# Nanobody variants against the IS66 accessory protein TnpB

The target was IS66 family insertion sequence element accessory protein TnpB, from Bacillota.

Target sequence: MLGDVSKAEHIYIAVGYTDMRKQIDGLAALVQTNFNLDPFSNSLFLFCGRNTRMMKALYWEGDGFVLLYKRLENGRFKWPRDEQEAREITWY

Starting nanobody, numbered sequentially along the chain: QVKLQQSGGGLVQPGGSLRLSCAASESVFSIATLGWYRQAPGNQRELVATISRNGNTNYADSVKGRFTISRDNAKNTVYLQMNNLEPGDTAVYYCNLRYVSDSSSIENYWGQGTQVTVSS

This is the structural model for those sequences.
Amino acid sequence: MLGDVSKAEHIYIAVGYTDMRKQIDGLAALVQTNFNLDPFSNSLFLFCGRNTRMMKALYWEGDGFVLLYKRLENGRFKWPRDEQEAREITWY
Amino acid sequence: QVKLQQSGGGLVQPGGSLRLSCAASESVFSIATLGWYRQAPGNQRELVATISRNGNTNYADSVKGRFTISRDNAKNTVYLQMNNLEPGDTAVYYCNLRYVSDSSSIENYWGQGTQVTVSS
Repeated sequence: MLGDVSKAEHIYIAVGYTDMRKQIDGLAALVQTNFNLDPFSNSLFLFCGRNTRMMKALYWEGDGFVLLYKRLENGRFKWPRDEQEAREITWY
Repeated sequence: QVKLQQSGGGLVQPGGSLRLSCAASESVFSIATLGWYRQAPGNQRELVATISRNGNTNYADSVKGRFTISRDNAKNTVYLQMNNLEPGDTAVYYCNLRYVSDSSSIENYWGQGTQVTVSS
């Protein structure tokens, strides 16, 4: 089964909005360059589009990236908008 | 293009030690995640160890406590110290360099491979 993200040691949320035209390479570049984090780590990175209807999750599985994409057909994601670039959160 | 030149393999008896080296041809080494992988005949290539650009390490369970990955950014070289070697460690070992380029492209480079043979 692809995308067993429950194994991630760390979860980071990209605060604010991300250009959802970015795919694996572009999101990994954000992680490395803008957040100064390791995109090849055992970490899950979460991103949301400006319209708050689209989110992506990027996860490195050791042999490749998994990019999970969810689009809401109803409603919107509630997403932090402060000035921080990335924030670590904990699973609950 | 990044070139990775490996050295340090060979034949060793069980319980012995070897140190593998992998030198990179370019300065991108300092921003890269480095790793060692191995492949025994008939098996898939498997992760042995990684070290991130900030020094965080990760090891396969089968080598924890016996192998140590390290990096020397001044020499653009990654090392694998292998202690207490077992016959099951026999494989071709490959170094790996991964980074995200200035053009937002994921780059992935492999060394030529180094044979490690552990036999009595």

All structures and binding outcomes here were predicted by computer, and none was measured.

## 1. T33I, S52T, S104V and I106T

Replacing T33I in CDR1, S52T in CDR2, and S104V and I106T in CDR3 reduced predicted binding. Neither this variant nor its parent, the starting nanobody, could be placed reliably on the target, so no contacts explained the drop.

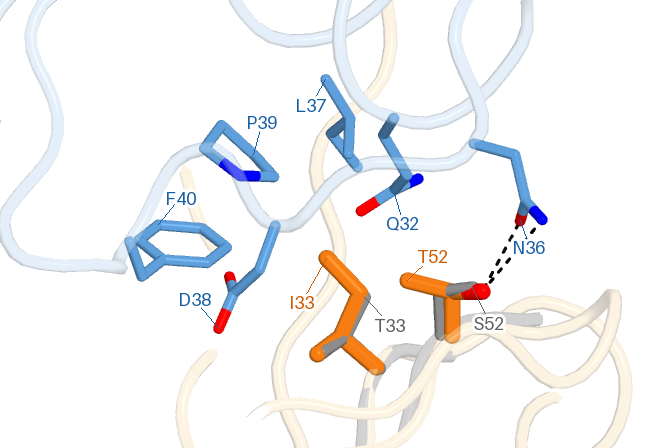
T33I and S52T near target Asp38 and Phe40, with the old binder laid onto the new pose (old side chains gray, new ones orange, target residues blue). Here and below, any dashes link polar atoms that lie close in one sampled model; a bond that most other predictions lack is treated as absent in the text.

## 2. T33L

With T33L alone, computed binding went up, and this became the parent. A credible binding mode emerged, with binder Leu33 against target Phe40 and Trp60. Leucine is longer and greasier than threonine, which probably suited these two aromatic rings.

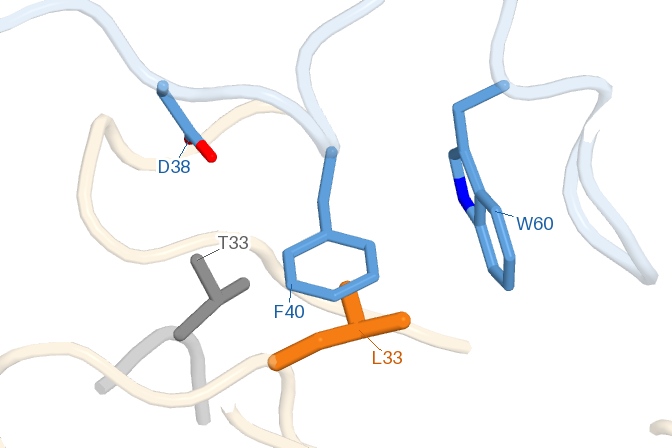
T33L with target Asp38, Phe40 and Trp60.

## 3. L33Y

L33Y gave a poorer predicted binder. Where leucine had met target Phe40 and Trp60, tyrosine left the docking uncertain. Its long, rigid ring and polar tip may not have fitted the space.

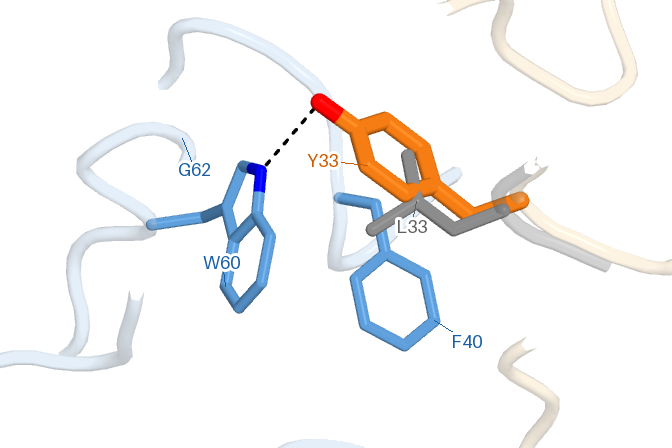
L33Y with target Phe40, Trp60 and Gly62.

## 4. R53Y

R53Y, in CDR2, was predicted to be harmful. The binder's Arg53 had rested against target Asp38 and made a backbone hydrogen bond with it, whereas the variant had no dependable placement. A flexible, positive side chain plausibly suited that acidic neighbor better than a ring.

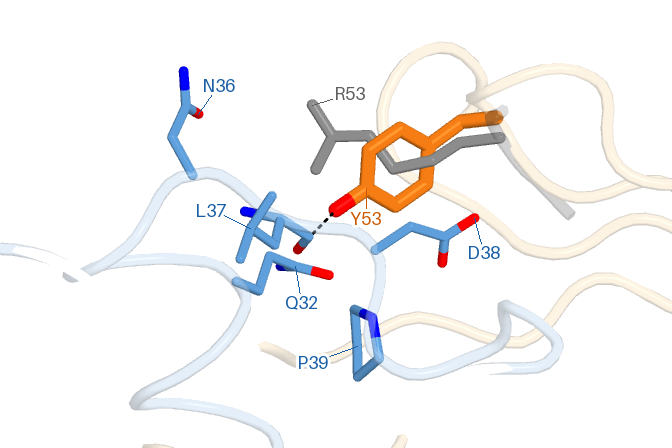
R53Y with target Asn36, Leu37 and Asp38.

## 5. V100F

V100F, in CDR3, was predicted to bind far more tightly and became the parent. Valine had contacted target Ala28, Ala29, Gln32 and Phe40, with a backbone hydrogen bond to Gln32. Phenylalanine kept all of these and also reached target Asp25, Pro39 and Phe65, apparently filling a largely nonpolar hollow between helix, loop and strand.

Elsewhere, binder Ile31 met target Gln32, binder Arg53 hydrogen-bonded to target Asn36, and binder Asn56 to the backbone of target Phe40. In exchange, binder Arg98 lost its packing against target Phe40, and binder Ile106 its contact and backbone hydrogen bond with target Asp25.

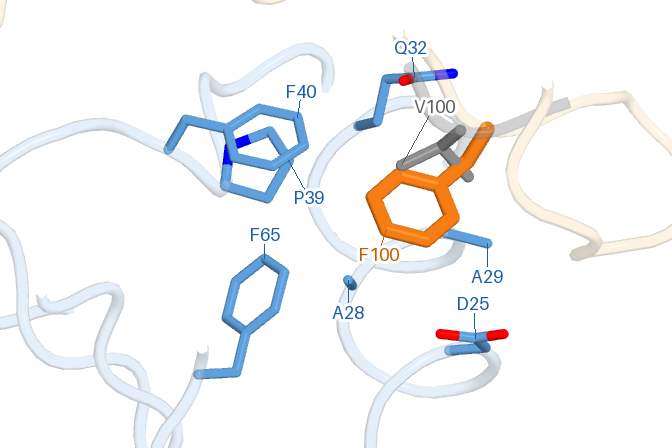
V100F with target Ala28, Ala29, Pro39, Phe40 and Phe65.

## 6. S104P

Predicted binding was essentially unchanged by S104P, so the parent stayed. Serine in this CDR3 position had only grazed target Asp25, Gly26 and Ala29. Proline sat more firmly against Asp25 and Ala29, but binder Phe100 lost its packing against target Gln32, perhaps cancelling the gain.

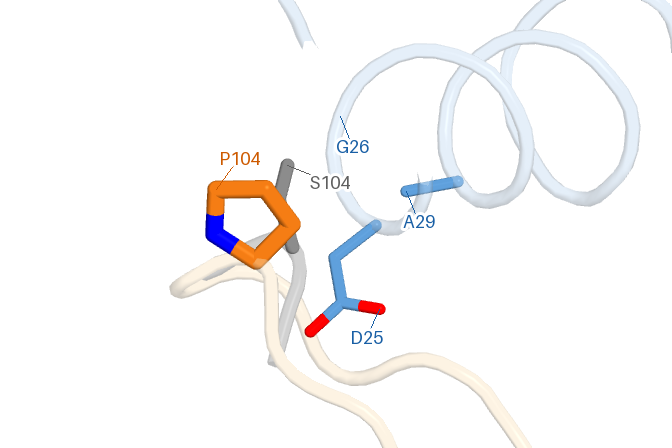
S104P with target Asp25, Gly26 and Ala29.

## 7. S52Y, R53Y, N54E and F100V

Computed binding went down sharply with S52Y, R53Y, N54E and F100V, and no clear docking remained. The three original CDR2 residues had all hydrogen-bonded to target Asp38, which two rings and an acid seemed unlikely to suit. F100V also undid the earlier gain, so the blame could not be assigned to one replacement.

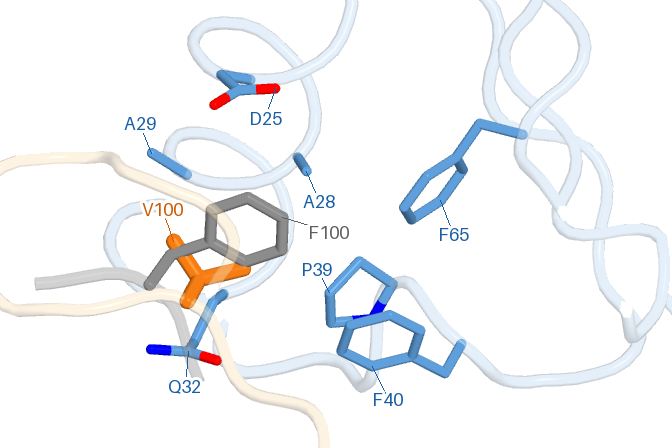
F100V with target Ala28, Ala29, Phe40 and Phe65.

## 8. S105H

S105H, in CDR3, was predicted to be harmless but no improvement, and was not kept. Serine had made no consistent target contact, and histidine only brushed target Asp25, suggesting a position at the fringe of the interface.

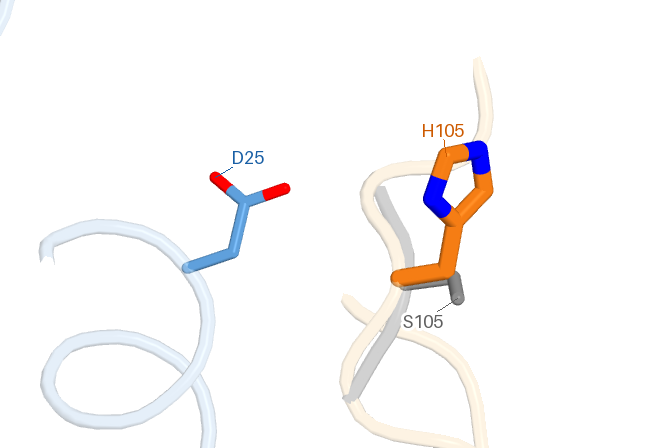
S105H with target Asp25.

## 9. F100N

F100N made a much poorer predicted binder. Phenylalanine had bridged the target's helix and its Pro39, Phe40 and Phe65, while asparagine yielded no trustworthy complex. A small polar amide presumably could not fill that greasy hollow.

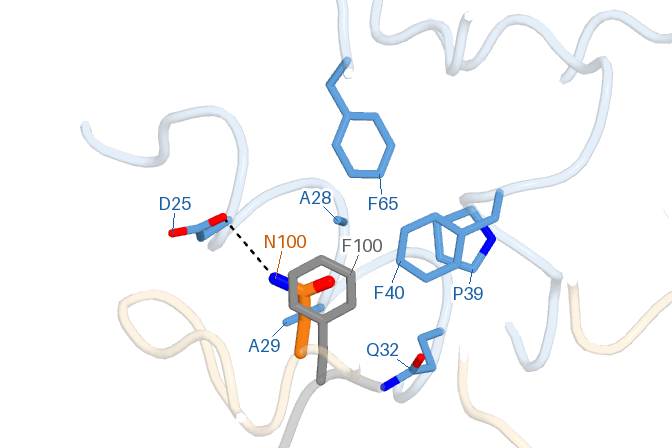
F100N with target Ala28, Pro39, Phe40 and Phe65.

## 10. N54S, N58K, R98K and S104P

Together, N54S, N58K, R98K and S104P improved predicted binding, and all four passed into the new parent. Binder Ser54 kept asparagine's contact and backbone hydrogen bond with target Asp38 and added a side-chain hydrogen bond, a natural pairing of hydroxyl and carboxylate. Binder Lys58 lay against target Gly62 and binder Lys98 skimmed target Phe40, as their predecessors had.

Binder Pro104 settled onto target Asp25, Gly26 and Ala29, and binder Ile106 regained its backbone bond to Asp25, although binder Phe100 again lost packing against target Gln32. The extra Ser54 bond was a plausible contributor, but only S104P had been tested alone, without benefit.

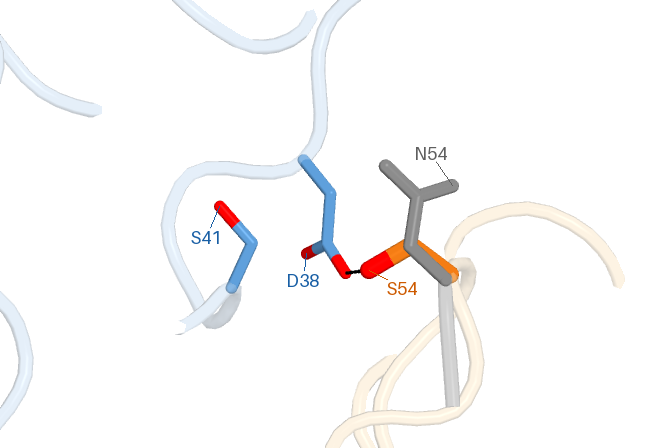
N54S with target Asp38 and Ser41.

## 11. L33Y

On the new parent, L33Y was predicted to bind far more weakly. Leucine's fit against target Phe40 and Trp60 again gave way to an unresolved binding mode. The gains elsewhere evidently had not made room for tyrosine.

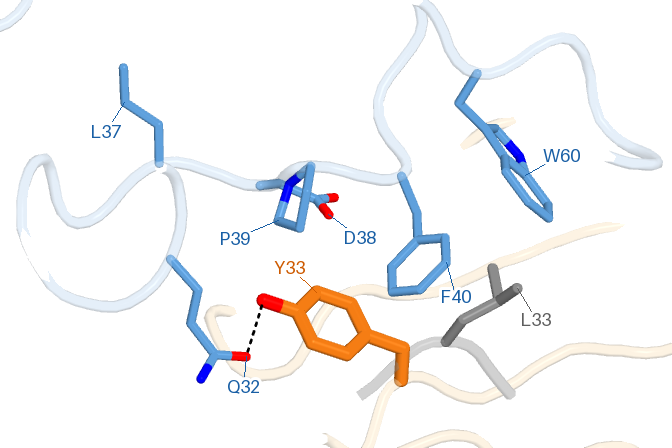
L33Y with target Pro39, Phe40 and Trp60.

## 12. I31Y, L33M, N56G and D102L

Combining I31Y, L33M, N56G and D102L greatly reduced predicted binding. Binder Met33 still met target Phe40 and Trp60, but binder Tyr31 reached target Gln32 only lightly. Glycine at binder position 56 gave up both the hydrogen bond to the target's Phe40 backbone and the contact with its Ser41.

Binder Leu102 added only a faint touch on target Thr33, where aspartate had made none, and binder Ile106 lost its bond to target Asp25. These losses may have added up.

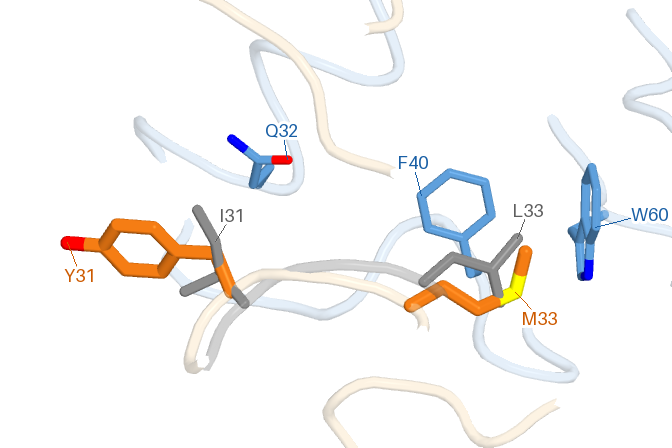
L33M and I31Y with target Gln32, Phe40 and Trp60.

## 13. I31Y, L33I, S54E and Y99R

The set I31Y, L33I, S54E and Y99R was predicted to be very harmful, and left the nanobody's position in doubt. Binder Ile31 and, marginally, Tyr99 had contacted target Gln32. Isoleucine branches closer to the backbone than leucine and may have fitted target Phe40 and Trp60 poorly, while glutamate removed the hydroxyl bonded to target Asp38. Their separate effects were unknown.

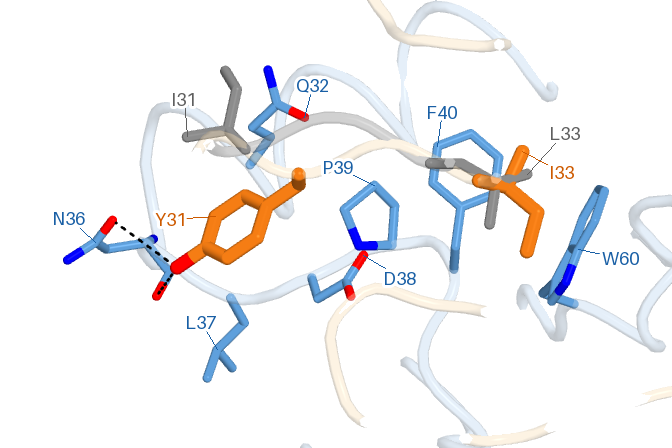
I31Y and L33I with target Gln32, Phe40 and Trp60.

## 14. K98Y

K98Y, in CDR3, sent computed binding steeply down. Tyrosine pressed against target Phe40, which lysine had only skimmed, yet binder Ile106 lost its backbone bond to target Asp25. The ring may have nudged CDR3 out of position, though these contacts hardly explained so large a drop.

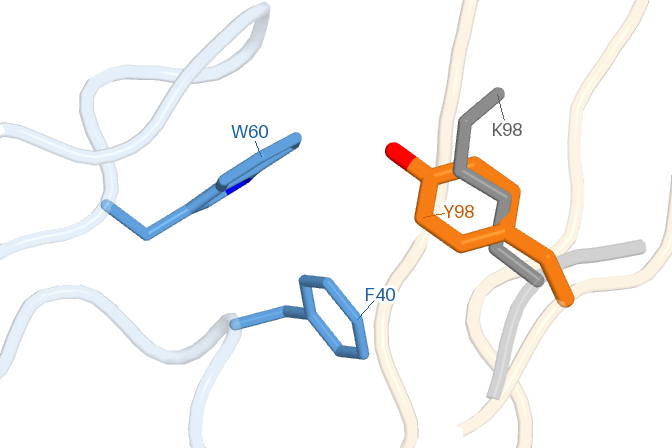
K98Y with target Phe40 and Trp60.

## 15. I31Y, R53N, K98F and P104H

With I31Y, R53N, K98F and P104H, the nanobody was a far poorer predicted binder and could not be docked convincingly. Binder Arg53 had linked target Asn36 and Asp38, while binder Ile31 and Pro104 had leaned on the target's helix. The ring at 98 echoed the previous variant, but no single cause was isolated.

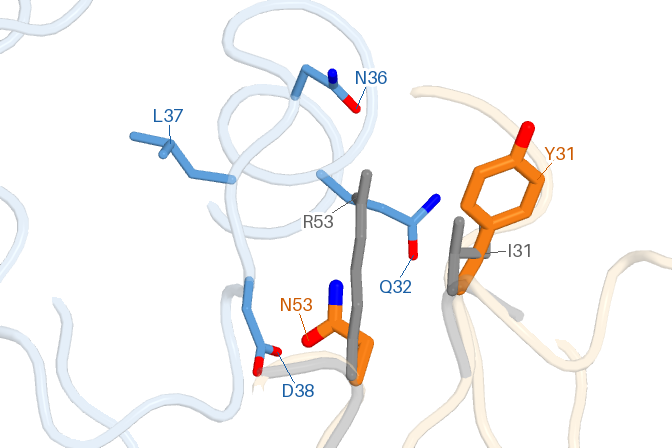
R53N and I31Y near target Gln32, Asn36 and Asp38, with the variant laid onto the earlier design's pose.

## 16. I31S

Predicted binding was reduced by I31S, in CDR1. Isoleucine had rested on target Gln32, which serine scarcely reached. Binder Phe100 regained packing there, but binder Pro104 lost it at target Asp25. A medium-sized nonpolar side chain probably covered the glutamine better.

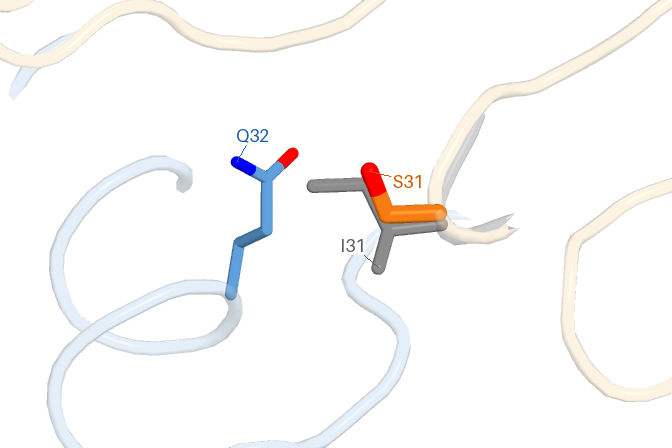
I31S with target Gln32.

## 17. L33F, R53S, F100Y and S105N

The variant carrying L33F, R53S, F100Y and S105N was predicted to bind much more weakly. Binder Phe33 retained target Phe40 and Trp60, but binder Ser53 kept only the backbone bond to target Asp38 and lost the bond to target Asn36. Binder Tyr100 gained a hydrogen bond to target Asp25 and packing on Gln32 while losing Phe65, perhaps because its hydroxyl shifted the ring.

Binder Asn105 made no steady contact, binder Pro104 slipped off target Asp25 and Gly26, and binder Ile31 traded packing on target Gln32 for a backbone bond. The new hydrogen bonds did not rescue the combination.

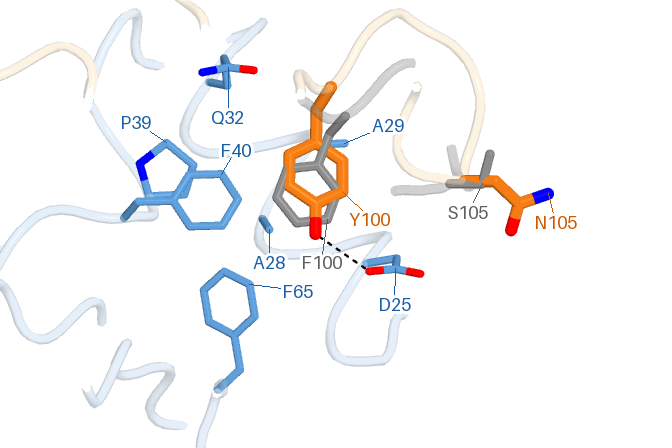
F100Y and S105N with target Asp25, Gln32, Phe40 and Phe65.

## 18. S54D

S54D left predicted binding about the same and was not adopted. Aspartate lost serine's side-chain bond and brought a like charge close to target Asp38, but kept the backbone bond and packing. That tolerance suggested the backbone mattered more here, and cast doubt on Ser54 as the source of the gain in variant 10.

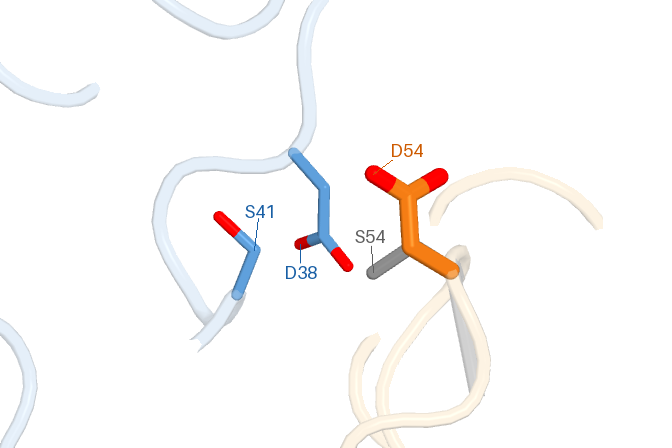
S54D with target Asp38 and Ser41.

## The best design and what the target favored

Variant 10 was the best overall, carrying T33L, N54S, N58K, R98K, V100F and S104P. Its predicted binding was far better than the start's, though its modelled interface was only moderately certain.

Final sequence: QVKLQQSGGGLVQPGGSLRLSCAASESVFSIALLGWYRQAPGNQRELVATISRSGNTKYADSVKGRFTISRDNAKNTVYLQMNNLEPGDTAVYYCNLKYFSDSPSIENYWGQGTQVTVSS

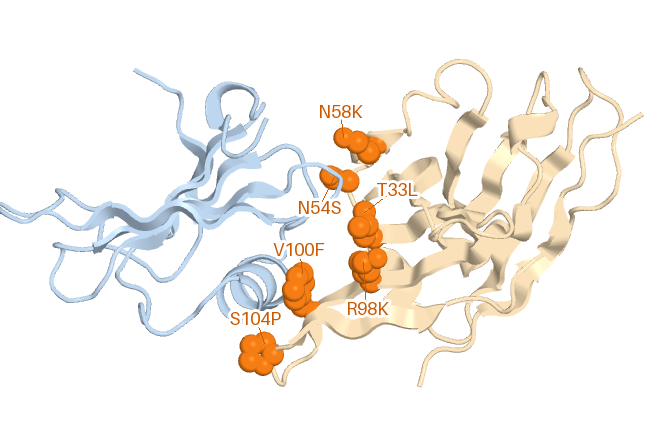
The whole final complex, with the target pale blue, the binder pale orange and side chains that differ from the start as orange spheres.

The predictions favored two nonpolar anchors on the binder: phenylalanine at 100, between the target's helix and its Pro39, Phe40 and Phe65, and leucine at 33, against target Phe40 and Trp60. Beside them, binder Ser52, Arg53, a small polar residue at 54 and Asn56 hydrogen-bonded along the target loop from Asn36 to Phe40. Binder Ile31 covered target Gln32, while binder Pro104 and Ile106 lay by target Asp25.

The predictions argued against valine or asparagine at binder position 100, serine at 31, and tyrosine at 33, 53 or 98. Added bulk paid off at the hollow around target Phe65, but elsewhere an extra contact did not by itself mean tighter computed binding.